# Side-chain edits in an antibody Fv against HPr

The target is the phosphocarrier protein HPr from Desulfovibrio, whose residues carry no prefix: MEDIEILPEGARLTLRLMMANGLHARPAARISKEAQRYRSSIRIISENGEADAKSILDVLSLAIPHNSLCTLEATGPDAREAVAAVGTIFLQQD

The starting Fv, with its heavy (H:) and light (L:) chains each numbered sequentially, is: VH: QVQLVQSGAEVKKPGSSVKVSCKASGYTSIGYAIHWVRQAPGQGLEWMGIIFPIKGTAYYNQRFKGRVTITADESTSTAYMELSSLRSEDTAVYYCARAAKGTTIIRYWGQGTLVTVSS VL: DIVMTQTPLSLSVTPGQPASISCRSSQSVVDSFGTNRLHWYLQKPGQSPQLLIYKVSNRASGVPDRFSGSGSGTDFTLKISRVEAEDVGVYYCMQSVNNDFTFGQGTKLEIK

Co-folded model of the target and the binder:
Amino acid sequence: MEDIEILPEGARLTLRLMMANGLHARPAARISKEAQRYRSSIRIISENGEADAKSILDVLSLAIPHNSLCTLEATGPDAREAVAAVGTIFLQQD
Amino acid sequence: QVQLVQSGAEVKKPGSSVKVSCKASGYTSIGYAIHWVRQAPGQGLEWMGIIFPIKGTAYYNQRFKGRVTITADESTSTAYMELSSLRSEDTAVYYCARAAKGTTIIRYWGQGTLVTVSS
Amino acid sequence: DIVMTQTPLSLSVTPGQPASISCRSSQSVVDSFGTNRLHWYLQKPGQSPQLLIYKVSNRASGVPDRFSGSGSGTDFTLKISRVEAEDVGVYYCMQSVNNDFTFGQGTKLEIK
């Protein structure tokens, strides 16, 4: 994940959601499951608001459509790895 | 103004099903999560489930064990809750409620629909 | 399953006096960001519930400043600094952590 920005206590990545059908239940489940593997807190930021990436219901509530610009922010000891792993899911086609 | 208008009161026999509708005014219910909450006479609030925008995925309170089906129709800005295998204990007021944008926080409530299950 | 327990279940208050309602959760309602996912609703007689306070202490639009919320973790309090006749109804706390939603059993507030 090429453009991960390192912050004093975390990492940030701005990218586009590439899934053709937007952030529906299947990709939301993949995101929440992957995010739960990391100790860091992980926030998904969109124009509709912010969600805890570890919460499938919070992720779904954002209603993020295809090609939307999103920011992933993580805070914690494995923040860089967390944004990289979750970010890979955002960039995958369905 | 956000308004959620629910279908009218119903009287049902045990063993049957009921389907309650919830129509959002204006153009906006499709972009928001919709909760369903019920309240038996003289009792507190019980969360039943939630439906999300984008492909209409629903999640349920496990207490209902597959008796609840929540759906939405984007073309009419209407959500539906169907409760099957009705029992007298299902007599309650059923509310739909819309979350605040981008959240699961319940913000606006429908007027409620009384469902009476009588033998 | 997170059980929400309110005390008292019923409360009778002289107008102008303060009121306090406690809500205790069986588990922490704190999410991974440190946010307490605890909300308060008021159901006035004959009406649908309405959002009063979200995330412990944030008043919803139109809610008077005599209402305040506090607490963290498992113990939360709703306070009304001076009860008015329009405050009559049933108050519910609700948690929204762990992809599960549970209400307290309710606290009925009446005017003496």

All structures and outcomes below are computed predictions, and none has been tested by experiment.

Mutant 1. The H:K101N mutant's predicted affinity for the target decreases relative to the starting design. In CDR-H3, the lysine lies against target N48, whereas the shorter asparagine hardly reaches it. The loss of reach, of positive charge, or of both may be responsible. The starting design remains the template, meaning the best design so far and the one on which the next edit is made.

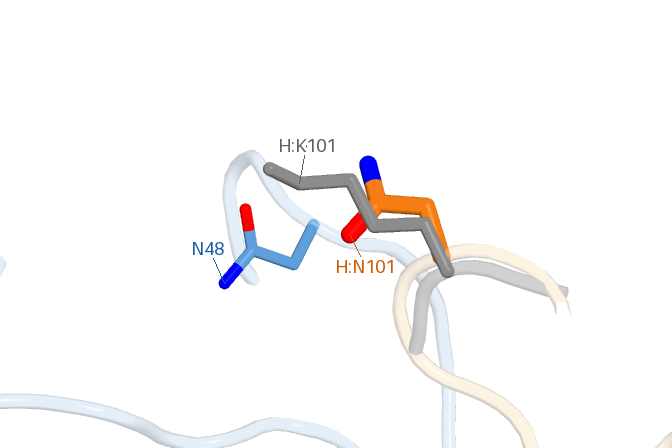
H:K101N beside target N48, with the old side chain in gray, the new one in orange and the target in blue. Each close-up shows one of several predicted models, with close polar atoms joined by dashes; the text goes by what most predictions agree on, which may be fewer bonds.

Mutant 2. It would seem that H:G102R leaves predicted affinity lower. This CDR-H3 glycine uses its backbone to hydrogen-bond to target S61. Arginine keeps the bond and adds packing against target N48 and L62, so the contacts alone do not explain the decline. One possibility is that confining a long, charged side chain costs more than the packing returns. The template keeps its glycine.

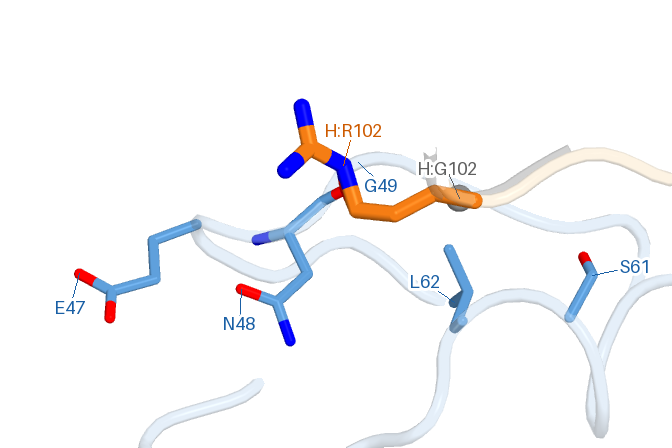
H:G102R with target E47, N48, G49, S61 and L62.

Mutant 3. With L:F33H, modelled target engagement is comparable to the template's. The CDR-L1 phenylalanine rests on target strand residues S41, I42, R43 and D52. Histidine, a smaller and more polar ring, keeps the contacts with S41, I42 and R43 but lets go of D52. Either flat ring appears to serve about equally well on this largely polar surface, and the edit is not carried forward.

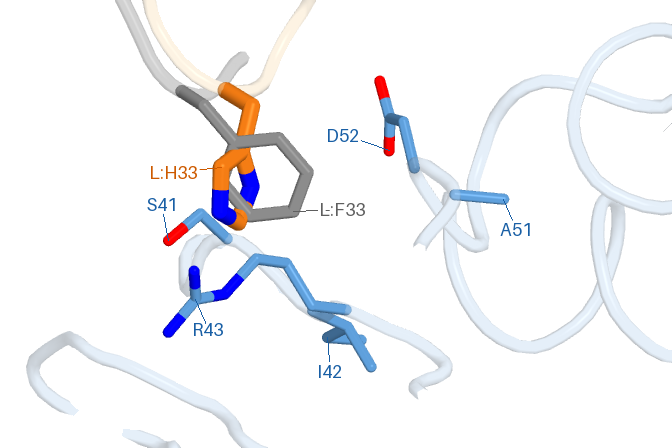
L:F33H with target S41, I42, R43, A51 and D52.

Mutant 4. If L:N99V goes ahead, the mutant is expected to match the template as a binder. Asparagine and valine both touch target L57 from this CDR-L3 position, and elsewhere L:F33 picks up target A51. A hydrophobic side chain might seem the natural partner for a leucine, but here it brings no evident benefit. The template is unchanged.

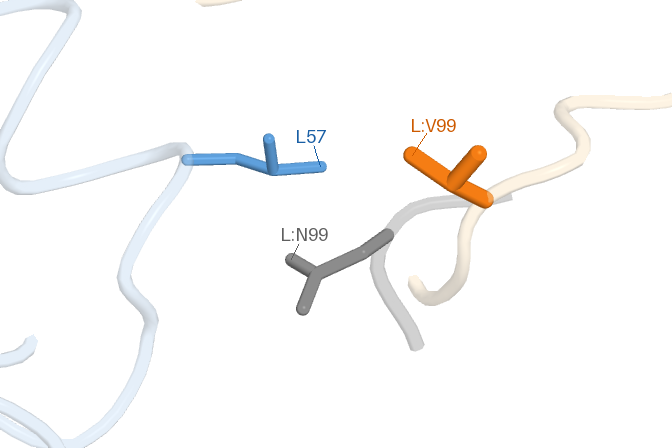
L:N99V beside target L57, with the old binder superimposed on the new pose.

Mutant 5. H:K101D is predicted to bind more weakly than the template. Aspartate only grazes target N48, against which the lysine packs. Since neutral asparagine also falls short, there is no need to blame the negative charge. The simpler inference is that both short replacements lack something lysine supplies, whether length or positive charge, and lysine stays.

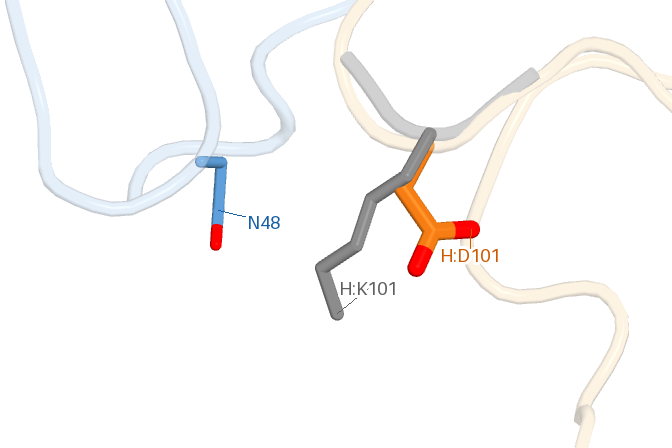
H:K101D beside target N48.

Mutant 6. The H:G102H mutant's predicted affinity increases. The backbone hydrogen bond to target S61 survives, and histidine packs against target N48 and L62, as arginine does. In addition, its ring hydrogen-bonds to the target backbone at S61 and L62. These bonds plausibly make the difference, since backbone groups at the end of a helix often have room for a partner. Although H:I54 loses its contact with target A63, this mutant becomes the template.

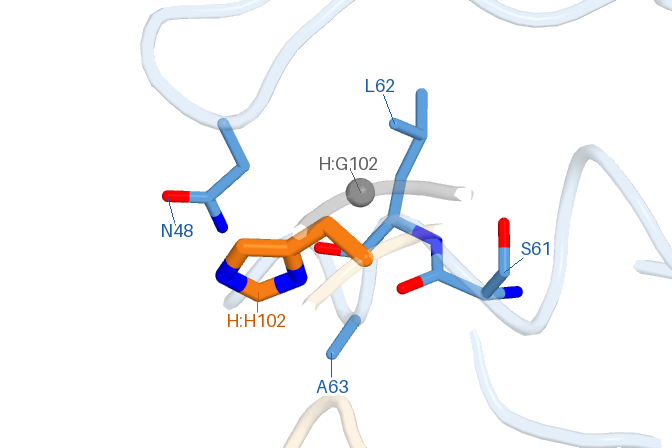
H:G102H with target N48, S61, L62 and A63.

Mutant 7. H:Y59V appears to leave computed affinity where it was. The CDR-H2 tyrosine spans target I56, L57 and L60, a hydrophobic patch on that same helix. Valine reaches only L57, but neighbouring H:T57 now meets target L60, which may make up for some of the lost coverage. The template retains tyrosine.

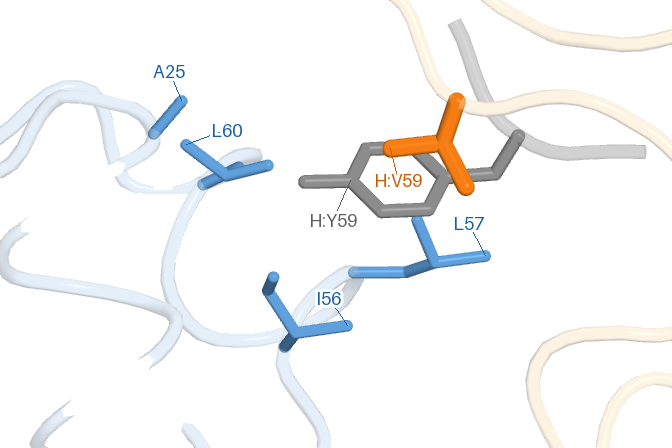
H:Y59V with target A25, I56, L57 and L60.

Mutant 8. With H:H102M, modelled engagement is greatly reduced. Methionine preserves the packing against target N48 and L62 and the bond from its own backbone to target S61, while H:I54 regains target A63. What disappears is the side-chain hydrogen bonding to the target backbone at S61 and L62. Together with the arginine result, this suggests that filling the space pays off only when those polar groups are satisfied. Histidine stays.

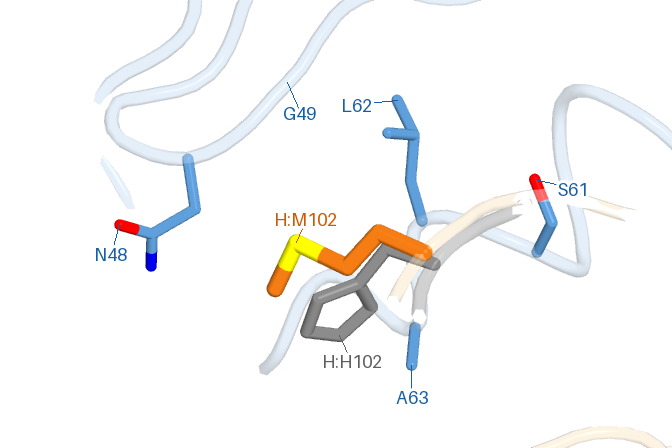
H:H102M with target N48, G49, S61, L62 and A63.

Mutant 9. If L:N99F is made, the template is expected to remain the better binder. In the current template, the asparagine hydrogen-bonds to target S55 as well as touching L57. Phenylalanine trades that bond for contact with target I56, and H:K55 comes away from target H24. Valine cannot make the side-chain bond either, yet is tolerated in the earlier template, so the ring's bulk may be the greater problem.

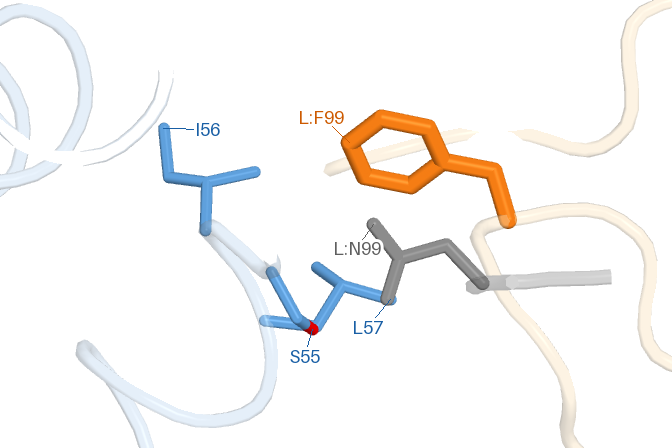
L:N99F with target S55, I56 and L57.

Mutant 10. Set against the template, L:R37N gives weaker predicted binding. The CDR-L1 arginine forms a salt bridge with target D58, whereas the short, neutral asparagine finds no lasting contact with the target. H:I54 recovers target A63, but that apparently does not offset the missing charge pair. Arginine is retained.

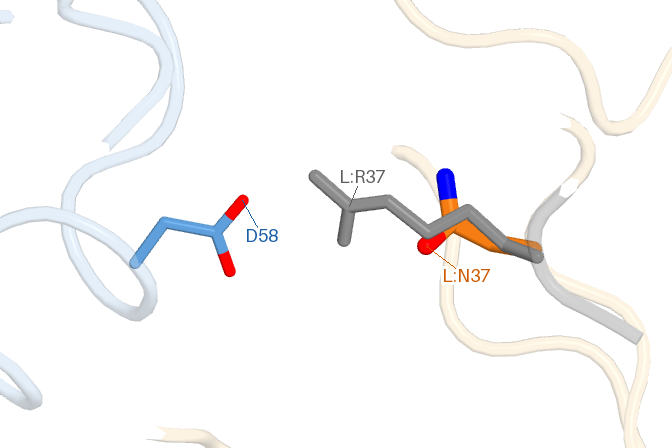
L:R37N beside target D58.

Mutant 11. The H:F52I mutant's predicted affinity decreases sharply. From CDR-H2, phenylalanine covers target L57, L60 and S61. Isoleucine holds on to the leucines but misses S61, and the backbone of H:H102 also loses its bond to that serine. Hydrophobicity alone is seemingly not enough: the broad ring may seat the target helix where CDR-H3 can bond to it. The template keeps phenylalanine.

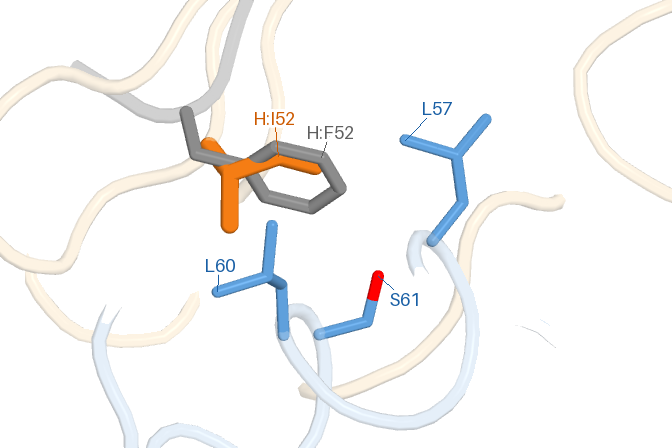
H:F52I with target L57, L60 and S61.

Mutant 12. It would seem that H:T103I lowers computed affinity. This CDR-H3 threonine only brushes target S61, while isoleucine presses against L57 and S61, and the binding pose shifts. H:W47 gains target L57, H:T57 gains L60, and L:S32 bonds to the backbone of target I42. However, H:K55 loses target H24, and H:H102 loses both its N48 packing and its backbone bond to S61. The new contacts probably come at the expense of better ones, and the edit is set aside.

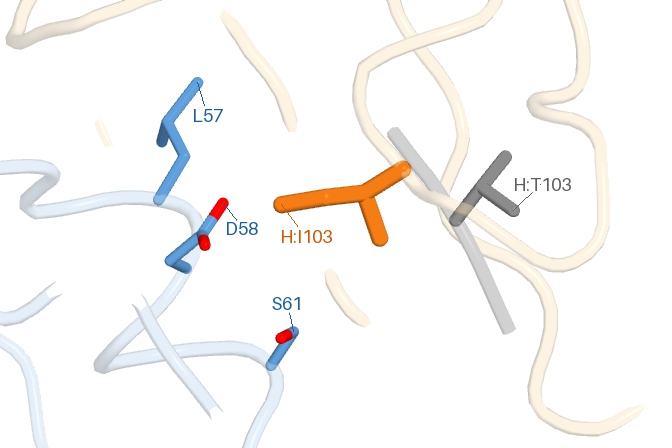
H:T103I with target L57, D58 and S61, the old binder overlaid on the new pose.

Mutant 13. The modelled effect of H:Y59R is reduced target engagement. Arginine still touches target L57 and L60 but gives up I56, while H:I54 gains target L23 and H:T57 gains L60. Valine loses I56 too, without penalty, so that contact is an unlikely explanation. More plausibly, a charged group is poorly suited to this hydrophobic face. Tyrosine stays.

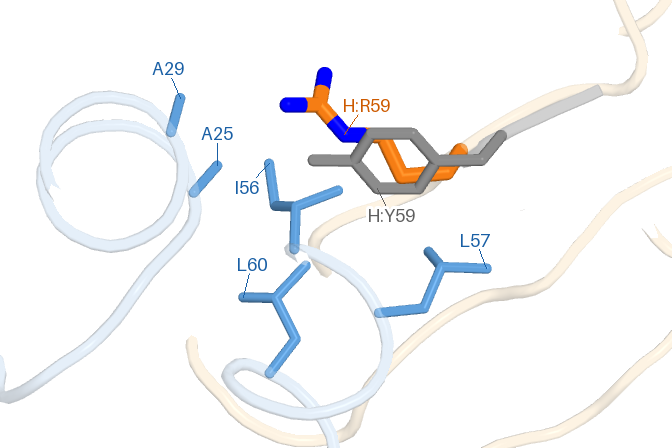
H:Y59R with target A25, A29, I56, L57 and L60.

Mutant 14. If H:T103A goes ahead, the template is predicted to be much the better binder. Alanine makes a backbone hydrogen bond to target S61, which threonine scarcely touches. Meanwhile H:H102 loses its own backbone bond to S61 and its packing against target N48, engaging D58 instead, and H:F52 parts from S61. Both a larger and a smaller replacement thus disturb the same histidine contacts. Threonine, which is kept, probably supports the shape of the loop.

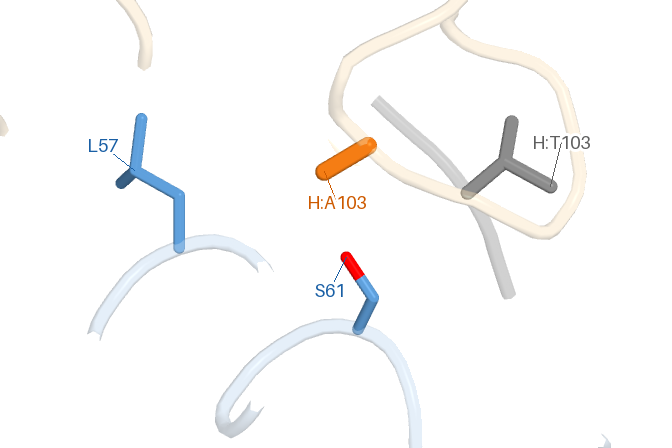
H:T103A with target L57 and S61.

Mutant 15. Compared with the template, L:F33I gives far stronger predicted binding. Phenylalanine here spreads over target S41, I42, R43, A51 and D52, whereas isoleucine touches only R43 and D52. Next door, the backbone of L:S32 gains a hydrogen bond to target D52. A compact, branched side chain may let the loop settle in a way that neither phenylalanine nor histidine allows. The gain comes even though L:D31 now lies near the like charge of target D58. This mutant becomes the template.

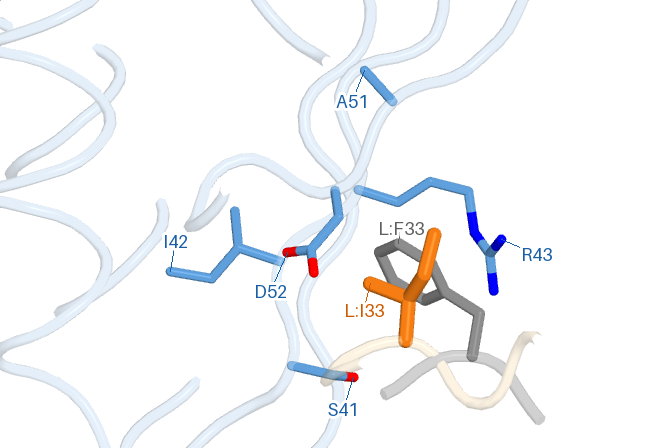
L:F33I with target S41, I42, R43, A51 and D52.

Mutant 16. The H:K55Y mutant's computed affinity increases. In this template the CDR-H2 lysine packs only against target H24. Tyrosine keeps that contact and also reaches target L60. Its ring likely offers a better surface for spanning a histidine and a leucine, extending the binder's cover of the hydrophobic patch. The edit joins the template.

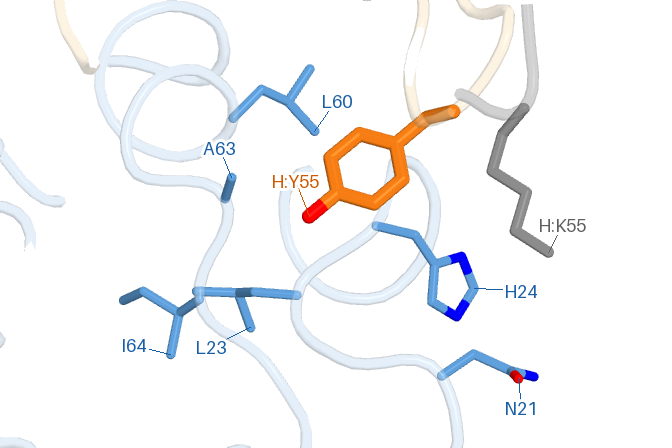
H:K55Y with target N21, L23, H24, L60, A63 and I64.

Mutant 17. L:N99D seems to leave predicted affinity about where it was. Aspartate keeps asparagine's bond to target S55 and its contact with L57, adding packing against S55 and bonds to the target backbone at I56 and L57. L:S32 also meets target K54. A carboxylate suits the start of a helix, but the cost of stripping water from it may cancel the benefit. The edit is not adopted.

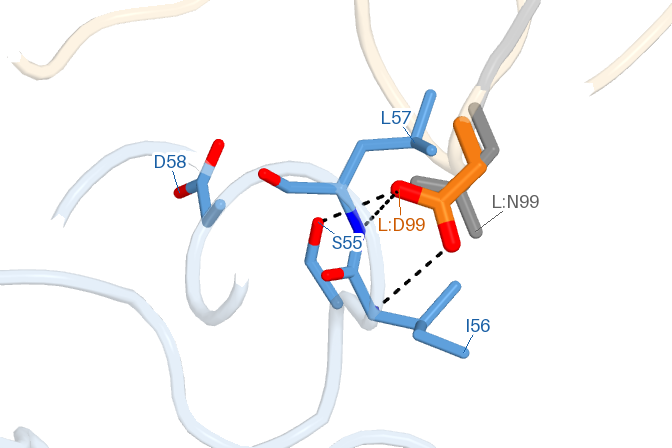
L:N99D with target S55, I56, L57 and D58.

Mutant 18. With H:G31R, modelled engagement is comparable to the template's. The CDR-H1 glycine sits at the rim of the interface, just skimming target S61 and A63, and arginine makes no persistent contact. The long side chain presumably remains in solvent, where it changes little. The template keeps glycine.

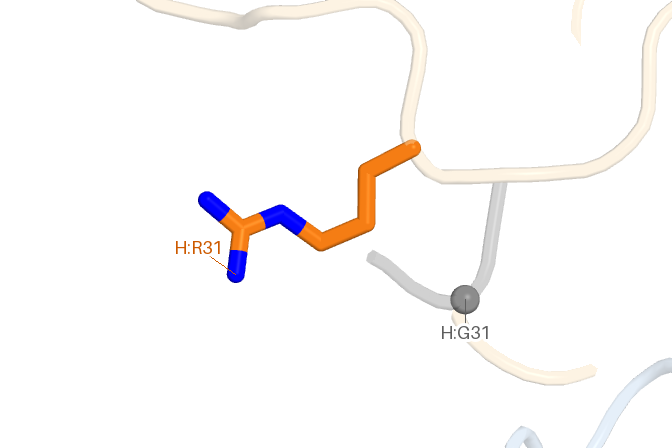
H:G31R, with the old binder superimposed on the new pose and no target residue near enough to draw.

The best design overall is mutant 16, which carries H:G102H, L:F33I and H:K55Y and is predicted to bind far better than the starting design. Its sequence is: VH: QVQLVQSGAEVKKPGSSVKVSCKASGYTSIGYAIHWVRQAPGQGLEWMGIIFPIYGTAYYNQRFKGRVTITADESTSTAYMELSSLRSEDTAVYYCARAAKHTTIIRYWGQGTLVTVSS VL: DIVMTQTPLSLSVTPGQPASISCRSSQSVVDSIGTNRLHWYLQKPGQSPQLLIYKVSNRASGVPDRFSGSGSGTDFTLKISRVEAEDVGVYYCMQSVNNDFTFGQGTKLEIK

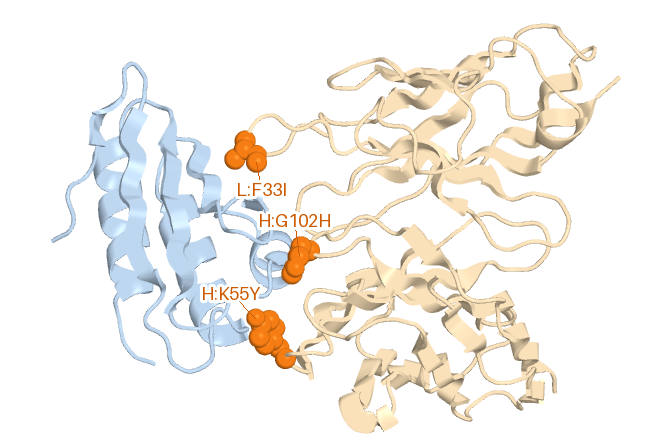
The whole final complex, with the target in pale blue, the binder in pale orange and the side chains that differ from the start as orange spheres.

For this target, the predictions favor a binder that covers the hydrophobic helix face formed by I56, L57 and L60. H:F52 and H:Y59 lie across it, H:I50, H:T104, L:N99 and L:F101 gather around target L57, and H:Y55 links target L60 to H24. Aromatic rings are preferred over the alternatives tried at H:52 and H:55. H:59 accepts tyrosine or valine, and L:99 accepts the modestly sized asparagine, aspartate or valine.

Around that patch, the predictions favor well-placed polar partners. Histidine at H:102 bonds to the target backbone at S61 and L62, apparently supported by threonine at H:103. Lysine at H:101 reaches target N48, and arginine at L:37 pairs with target D58. Against the target's strands, isoleucine at L:33 is preferred to a ring, with L:S32 bonding to target D52.

The modelled results argue against short polar replacements at H:101 or L:37, arginine or methionine at H:102, arginine at H:59, a bulky ring at L:99, and removing the ring at H:52. They also caution against replacing H:T103, however little it touches the target. Added contact is not in itself a sign of better predicted binding, particularly when it disturbs the hydrogen bonds around target S61.